Side chain by side chain: a minibinder for LolD

The starting design is a 67-residue minibinder with three helices, set against the lipoprotein-releasing system ATP-binding protein LolD. Every structure and binding verdict here comes from computation rather than experiment.

Target sequence: MSLLAIDGLAKRYGDSTVFEQVSLRVEAGEFVALLGESGVGKSTLLNAIAGLDTVDAGHVLLDGDDVTALPERALALLRRAKLGFVFQAFHVLPHLSVADNVALPLLLLGAPDPARVQSVLDAVGLGGLGERLPQQLSGGQLQRVAIARAVVHRPRLILADEPTGNLDPATAERVMDVLAHEVKQQGTACLLVTHSTAAAARADRVLRLTPKGVQPAAA

Starting binder: MKKEYEKKVLQSLAYIGYLLNKKNGKLGKAYKEAAKKKPIKDYTEKEKEAIEWIAKFYRLDPDFKLN

Structure prediction before any mutation:
């Protein structure tokens, strides 16, 4: 049974169709990369999967729950418990330390775990920086804080939107190693949207999003 | 209009601080102390976007009931 199953998904804004007939599966322990042209709706698709945006047709099933049918309370709980989300735009809280930012999902779940926070910070190469404030970090370091936060609570699904787009190659590899480790070690599903062929090469499968659905990417 | 936006951002910060304190955690105390030192009007647009996104993703709007 798929951890994530999307069937016939469509999204429109007024007269403008972003995409339609989107179907895809991601298994537990599977890393899937989704390629696509800029503006094709990759971020819109991720937002729909997270229940942050409505859809005009189709369904999204996540770990047995139909995200497209859940009330807002259940969606909020699902996002807190089962999702890790990495955005291109380094969404960290500016008034919290690095460690406090990473710990946030654990706090929201009522399960603080300082050792886990330190462990994921070490894994992303920020082990000595837990007490720093975001203003003291480079953009690449901030991206790694966001990665650590996305994995700290051991989600069922990681959604990643261009997670290495602002990183030098060595740092990008470290980030991809962390994501791959969570996929293989914890059985986490990961759906990564990117235009980076290097990032896509780390995935178990590579797909392409078009306005008319999902197709296999050329090998 | 600008004042309403700032009010929403402040409410999200307060709600995050409430959650952090609810678990008798050092994080809630540290959050409150940091928020006193940098009022919301002094945050950059990127910082405000981050607060808004976190509040949206986790649904940390104090006016939104989870029940």
């Amino acid at each position: 049974m798929s951890l994530l199953a999307i069937d016939g998904l469509a999204k429109r804004y007024g007269d403008s169709t972003v995409f339609e007939q989107v179907s895809l599966r991601v298994e537990a322990g599977e890393f899937v990369a989704l390629l696509g042209e800029s503006g094709v709706g990759k971020s819109t698709l991720l937002n729909a999967i997270a229940g942050l945006d409505t859809v005009d047709a189709g369904h999204v099933l996540l770990d047995g729950d139909d995200v497209t049918a859940l009330p807002e309370r259940a969606l909020a709980l699902l996002r807190r418990a089962k999702l890790g989300f990495v955005f291109q735009a380094f969404h960290v809280l500016p008034h919290l330390s690095v460690a406090d930012n990473v710990a946030l999902p654990l706090l929201l779940l009522g399960a603080p775990d300082p050792a886990r926070v330190q462990s994921v910070l070490d894994a992303v190469g920020l082990g000595g920086l837990g007490e720093r404030l975001p203003q003291q970090l480079s953009g690449g370091q901030l991206q790694r804080v966001a990665i650590a936060r996305a994995v700290v609570h051991r989600p069922r699904l990681i959604l990643a939107d261009e997670p290495t787009g602002n990183l030098d190659p060595a740092t990008a590899e470290r980030v991809m190693d962390v994501l791959a480790h969570e996929v293989k070690q914890q059985g986490t599903a990961c759906l990564l949207v990117t235009h980076s062929t290097a990032a896509a090469a780390r995935a178990d499968r590579v797909l392409r999003l078009t306005p008319k659905g999902v197709q296999p990417a050329a090998a | 209009m600008k004042k309403e936006y700032e009010k929403k951002v402040l409410q999200s910060l307060a709600y995050i601080g409430y959650l952090l304190n609810k678990k008798n955690g050092k994080l809630g105390k540290a959050y409150k102390e940091a928020a006193k030192k940098k009022p919301i009007k002094d945050y950059t647009e990127k910082e405000k976007e981050a607060i808004e996104w976190i509040a949206k993703f986790y649904r940390l709007d104090p006016d939104f009931k989870l029940n």

The binder's third helix makes most of the contact. Its W53 and F57 lie against target F85 and nearby residues, Y58 reaches target L104 and L108, and backbone hydrogen bonds tie F57 and Y58 to target R79 and R80. The first helix leans on target L93, H95, L107 and L108, while the tail meets target E72 and R73. Each mutant is compared with the parent sequence it is made from, the best design so far.

Problem: What's the predicted binding outcome of W53F?

Solution: No meaningful shift, so the parent sequence stays. This third-helix position keeps target F87 and H91 and trades F85 for L52, while binder I16 leaves target L93. A smaller aromatic ring seems able to do much the same job.

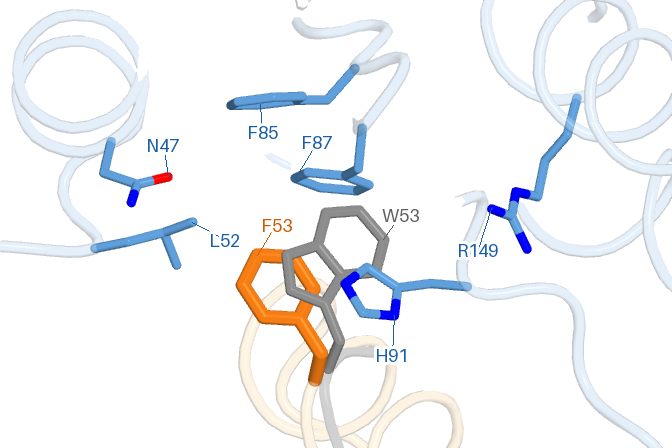
W53F, with the old side chain in gray, the new one in orange, and target residues including L52, F85, F87 and H91 in blue. Here and below, any dashes link polar atoms that lie close in one sampled model; the text counts only contacts that most of the models share.

Problem: Classify the P62Q mutant as likely affinity-enhancing, affinity-reducing or neutral.

Solution: Neutral in the prediction, and it is not kept. The tail proline has no lasting partner, whereas glutamine rests on target R73, and binder D63 gains a salt bridge to target R80. The extra contacts bring no clear benefit.

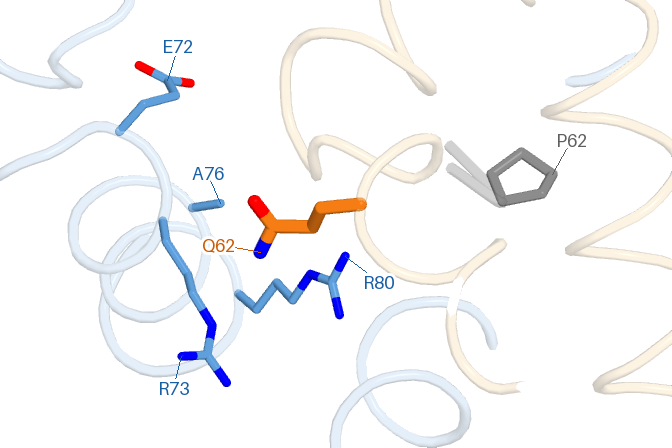
P62Q near target E72, R73, A76 and R80, with the old binder laid onto the new pose.

Problem: Is F57L expected to improve or worsen binding?

Solution: It improves predicted binding greatly, and this mutant becomes the parent sequence. Leucine, in the third helix, keeps the backbone hydrogen bond to target R79 and the contact with F85, but no longer nestles against R79.

The whole binder shifts. Its K23, L27 and K38 now reach target L108, L96 and H95 respectively, while its I51 leaves target L93 and its R59 stops resting on target E72 and A76. The gain may come from this new seating, which engages the second helix, more than from leucine itself.

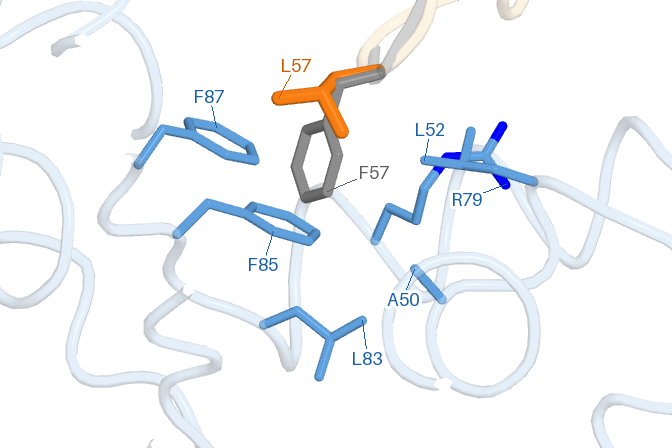
F57L among target A50, L52, R79, L83, F85 and F87.

Problem: How do I51N and Y58W together affect the computed favourability of binding?

Solution: It goes down sharply, and both are dropped. In the parent's third helix, I51 touches target P94, and Y58 lies against target R80, L104 and L108. The mutant cannot be placed reliably, so its contacts are unknown. Asparagine may be too polar or tryptophan too bulky, but their effects cannot be separated.

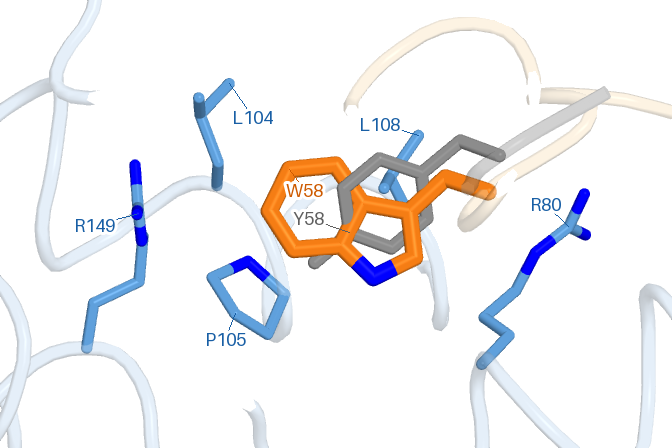
Y58W with target R80, L104, P105, L108 and R149.

Problem: Is W53K likely to strengthen binding?

Solution: No, it is predicted to weaken it greatly, and the parent sequence stands. Lysine still reaches target F87 and H91 but loses L52. The binder shifts, and despite new contacts elsewhere, its K23, L27 and K38 part from target L108, L96 and H95. Since phenylalanine is tolerated here in the starting design, this largely nonpolar patch probably prefers a ring to a flexible, charged chain.

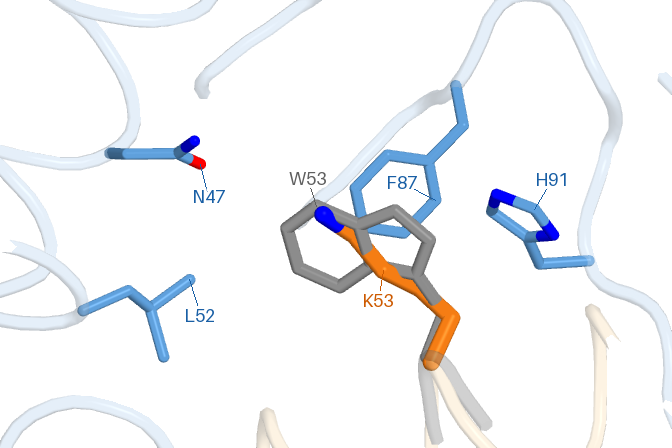
W53K beside target N47, L52, F87 and H91.

Problem: Pick the word for the A35L mutant's modelled binding: stronger or weaker?

Solution: Weaker, so alanine stays. This second-helix residue only grazes target H95. Leucine makes fuller contact, but binder K38 loses that histidine, and binder L27 and Y31 lose target L96. The larger side chain may prop its neighbours away from the target loop.

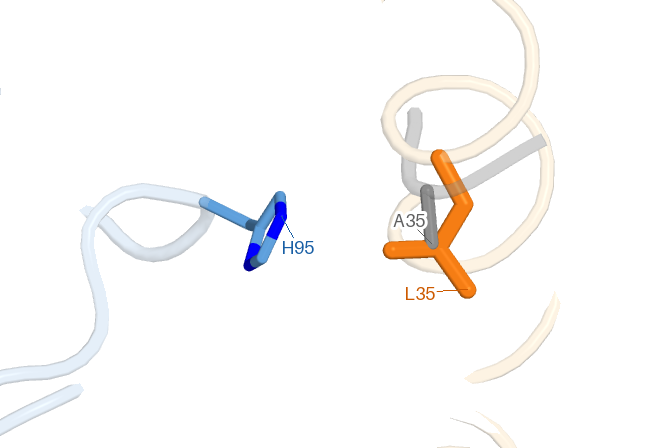
A35L next to target H95.

Problem: What's the predicted binding outcome of Y43H with K56A?

Solution: A large reduction, and neither is kept. Histidine at binder loop position 43 preserves tyrosine's contact and hydrogen bond with target H95 but loses P94. In the third helix, K56 rests on target L52, whereas alanine only brushes L52 and R79. Binder L27 and L60 also lose target L96 and L77. Both replacements shrink a side chain, and either could be responsible.

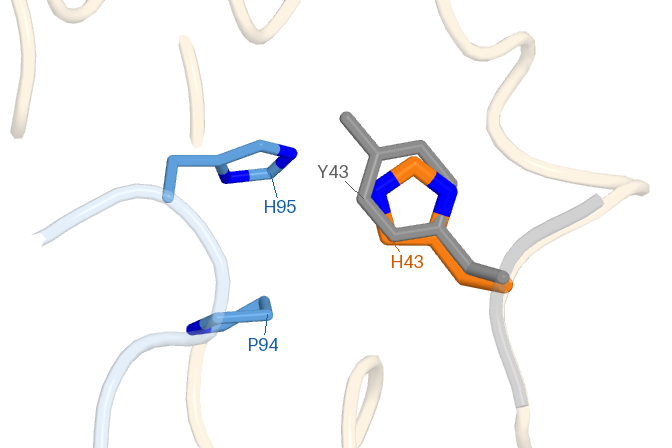
Y43H beside target P94 and H95.

Problem: Is the L19G mutant expected to be affinity-enhancing, affinity-reducing or neutral?

Solution: Affinity-reducing in the prediction, so leucine remains. L19, in the first helix, just skims target R80 and L108, and glycine makes no lasting contact. Around target R80, binder Y58 loses its close fit, R59 gains a backbone hydrogen bond, and K23 brings a like charge near. The looser fit may contribute, as may glycine's tendency to destabilize a helix.

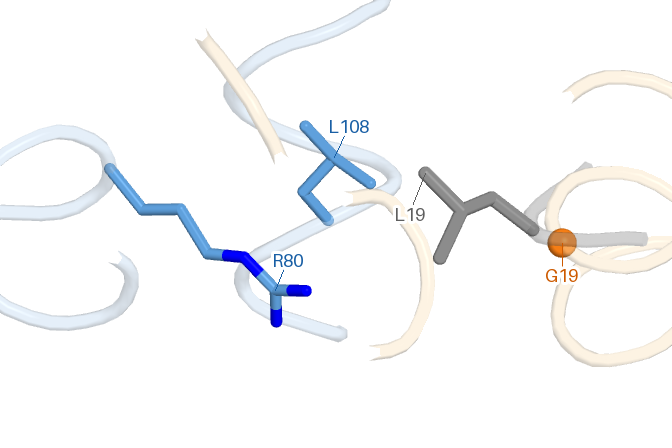
L19G with target R80 and L108.

Problem: Can you tell whether Y31K with K38N is predicted to improve or worsen binding?

Solution: The pair worsens computed binding considerably and is discarded. Y31, in the second helix, lies against target H95 and L96, and K38, in the following loop, touches target H95. Neither replacement finds a stable partner, and the binder shifts, pulling its K23, L27 and A34 off target L108, L96 and H95. The hold on this region seems to unravel, though neither replacement can be blamed alone.

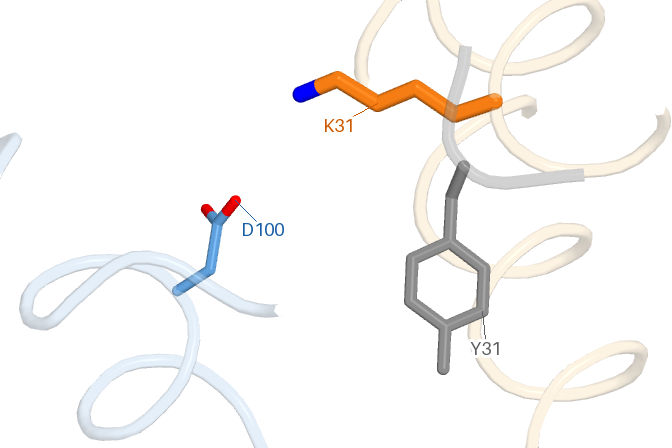
Y31K near target D100, with the old binder laid onto the new pose.

Problem: Now that the parent sequence carries L57, how does W53F affect the computed favourability of binding?

Solution: It is essentially unaffected, and tryptophan stays. Phenylalanine covers the same target residues, L52, F87 and H91, which again suggests that either ring will serve. Binder K56 gains a hydrogen bond to the backbone of target L52, while binder K23 moves near the similarly charged target R80.

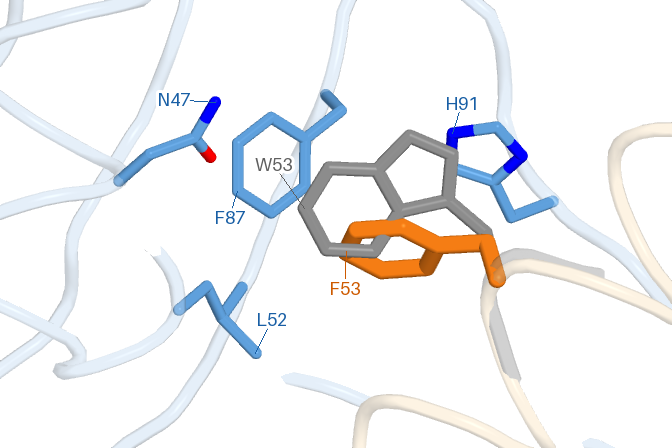
W53F beside target N47, L52, F87 and H91.

Problem: Is Y31Q likely to strengthen binding?

Solution: No, predicted binding falls steeply, and tyrosine stays. With glutamine in place of the ring that covers target H95 and L96, no trustworthy bound arrangement emerges. This isolates position 31 as important, and suggests that a flexible polar chain cannot stand in for a broad aromatic face.

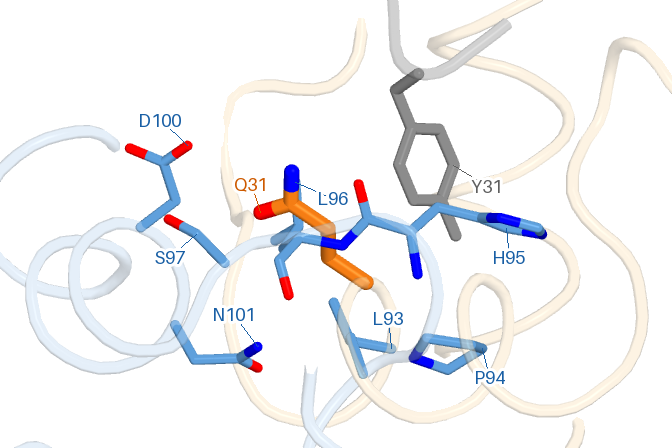
Y31Q near target P94, H95, L96 and D100, with the mutant laid onto the earlier design's pose.

Problem: Pick the word for modelled binding with L27M and A34L: stronger or weaker?

Solution: Much weaker, and both are set aside. In the parent's second helix, L27 meets target L96 and A34 sits against target H95. The mutant has no dependable placement, so new contacts cannot explain the loss. Leucine at 34 may crowd the histidine, but methionine at 27 could also be at fault.

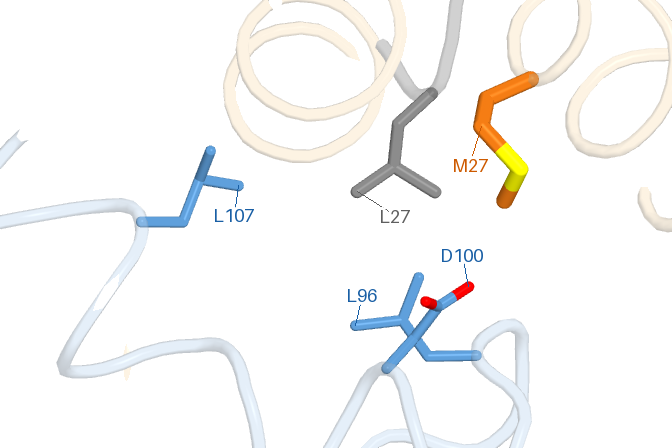
L27M with target L96, D100 and L107.

Problem: What's the predicted binding outcome of Y31F?

Solution: No meaningful shift, so the parent sequence is unchanged. Like tyrosine, phenylalanine lies against target H95 and L96. Binder I51 moves from target P94 to H95, and binder K38 lets go of that histidine. Set beside the glutamine and lysine mutants, this suggests that the ring matters here and the hydroxyl is dispensable.

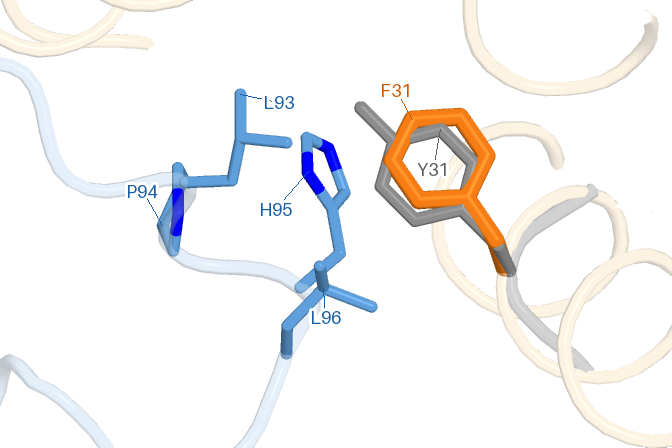
Y31F against target L93, P94, H95 and L96.

Problem: Classify the mutant carrying K23Y and L57W as likely affinity-enhancing, affinity-reducing or neutral.

Solution: Affinity-enhancing in the prediction, and it becomes the parent sequence. In the first helix, tyrosine keeps lysine's contacts with target L107 and L108 and adds a hydrogen bond to target R80, while removing a positive charge from that arginine's neighbourhood.

In the third helix, tryptophan retains the contact with target F85 and the backbone hydrogen bond to R79, and spreads over target A50, L52, R79 and L83. Binder W53 also regains target F85. Tryptophan appears to fill this pocket more fully, but leucine's advantage over phenylalanine shows that size is no simple guide, and neither replacement can take the credit alone.

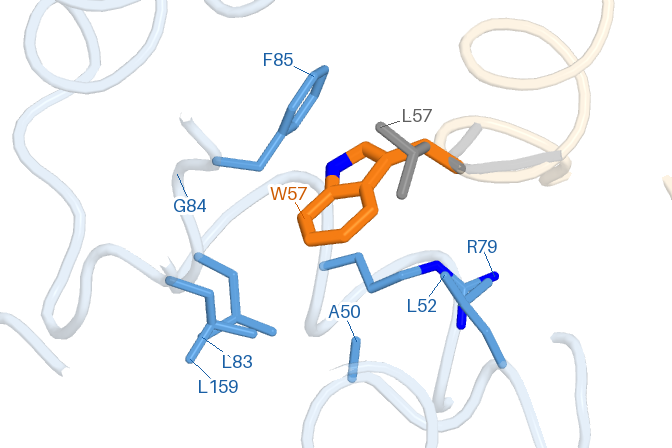
L57W among target A50, L52, R79, L83 and F85.

Problem: On this parent sequence, does P62Q improve or worsen predicted binding?

Solution: It worsens it greatly, so proline stays. Neither residue holds on to the target from this tail position. Binder R59 gains contact with target E72 and A76, and binder D63 forms a salt bridge to target R80. Meanwhile, binder Y23 loses its hydrogen bond to R80 and its contact with target L108, and binder Y31 leaves target H95. A rearranged tail may compete with Y23 for the arginine, which could explain why the same replacement is neutral in the starting design, where that tyrosine is absent.

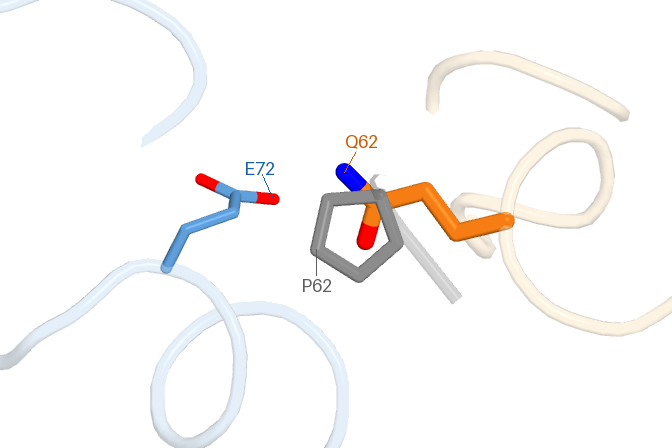
P62Q with target E72.

The best design overall carries K23Y and F57W relative to the start, with position 57 arriving by way of leucine. It is predicted to bind far better than the starting design, and its interface is modelled with confidence.

Final binder: MKKEYEKKVLQSLAYIGYLLNKYNGKLGKAYKEAAKKKPIKDYTEKEKEAIEWIAKWYRLDPDFKLN

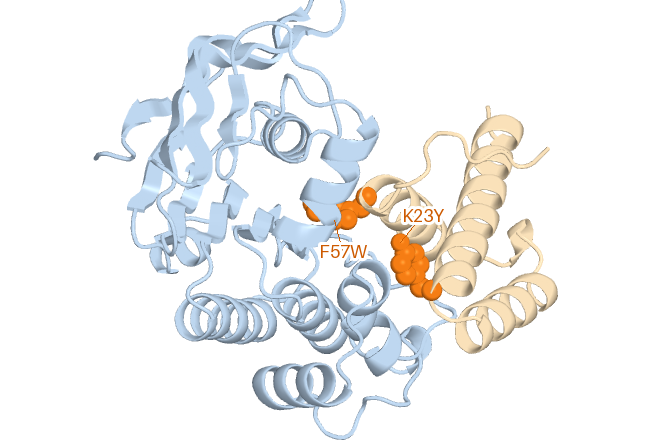
The whole final complex, with the target in pale blue, the binder in pale orange, and the changed side chains Y23 and W57 as orange spheres.

The predictions favour a binder whose third helix lays large nonpolar side chains across LolD. Position 53 suits tryptophan or phenylalanine against target F87 and H91. Position 57 does well beside target F85 as leucine, or better as tryptophan paired with a tyrosine at 23 that bonds to target R80. Binder Y58 covers target L104 and L108, while I51 and I54 meet target P94 and L93. Around target H95 and L96, the models favour an aromatic ring at 31 and a small residue at 35, with binder L27, A34, K38 and Y43 completing the contact.

They argue against lysine at 53, a flexible polar chain at 31, extra bulk at 35, glycine at 19, and glutamine at 62 once Y23 and W57 are in place. The replacements at 27, 34, 38, 43, 51, 56 and 58 also call for caution, though they fare poorly as pairs and none is tested alone.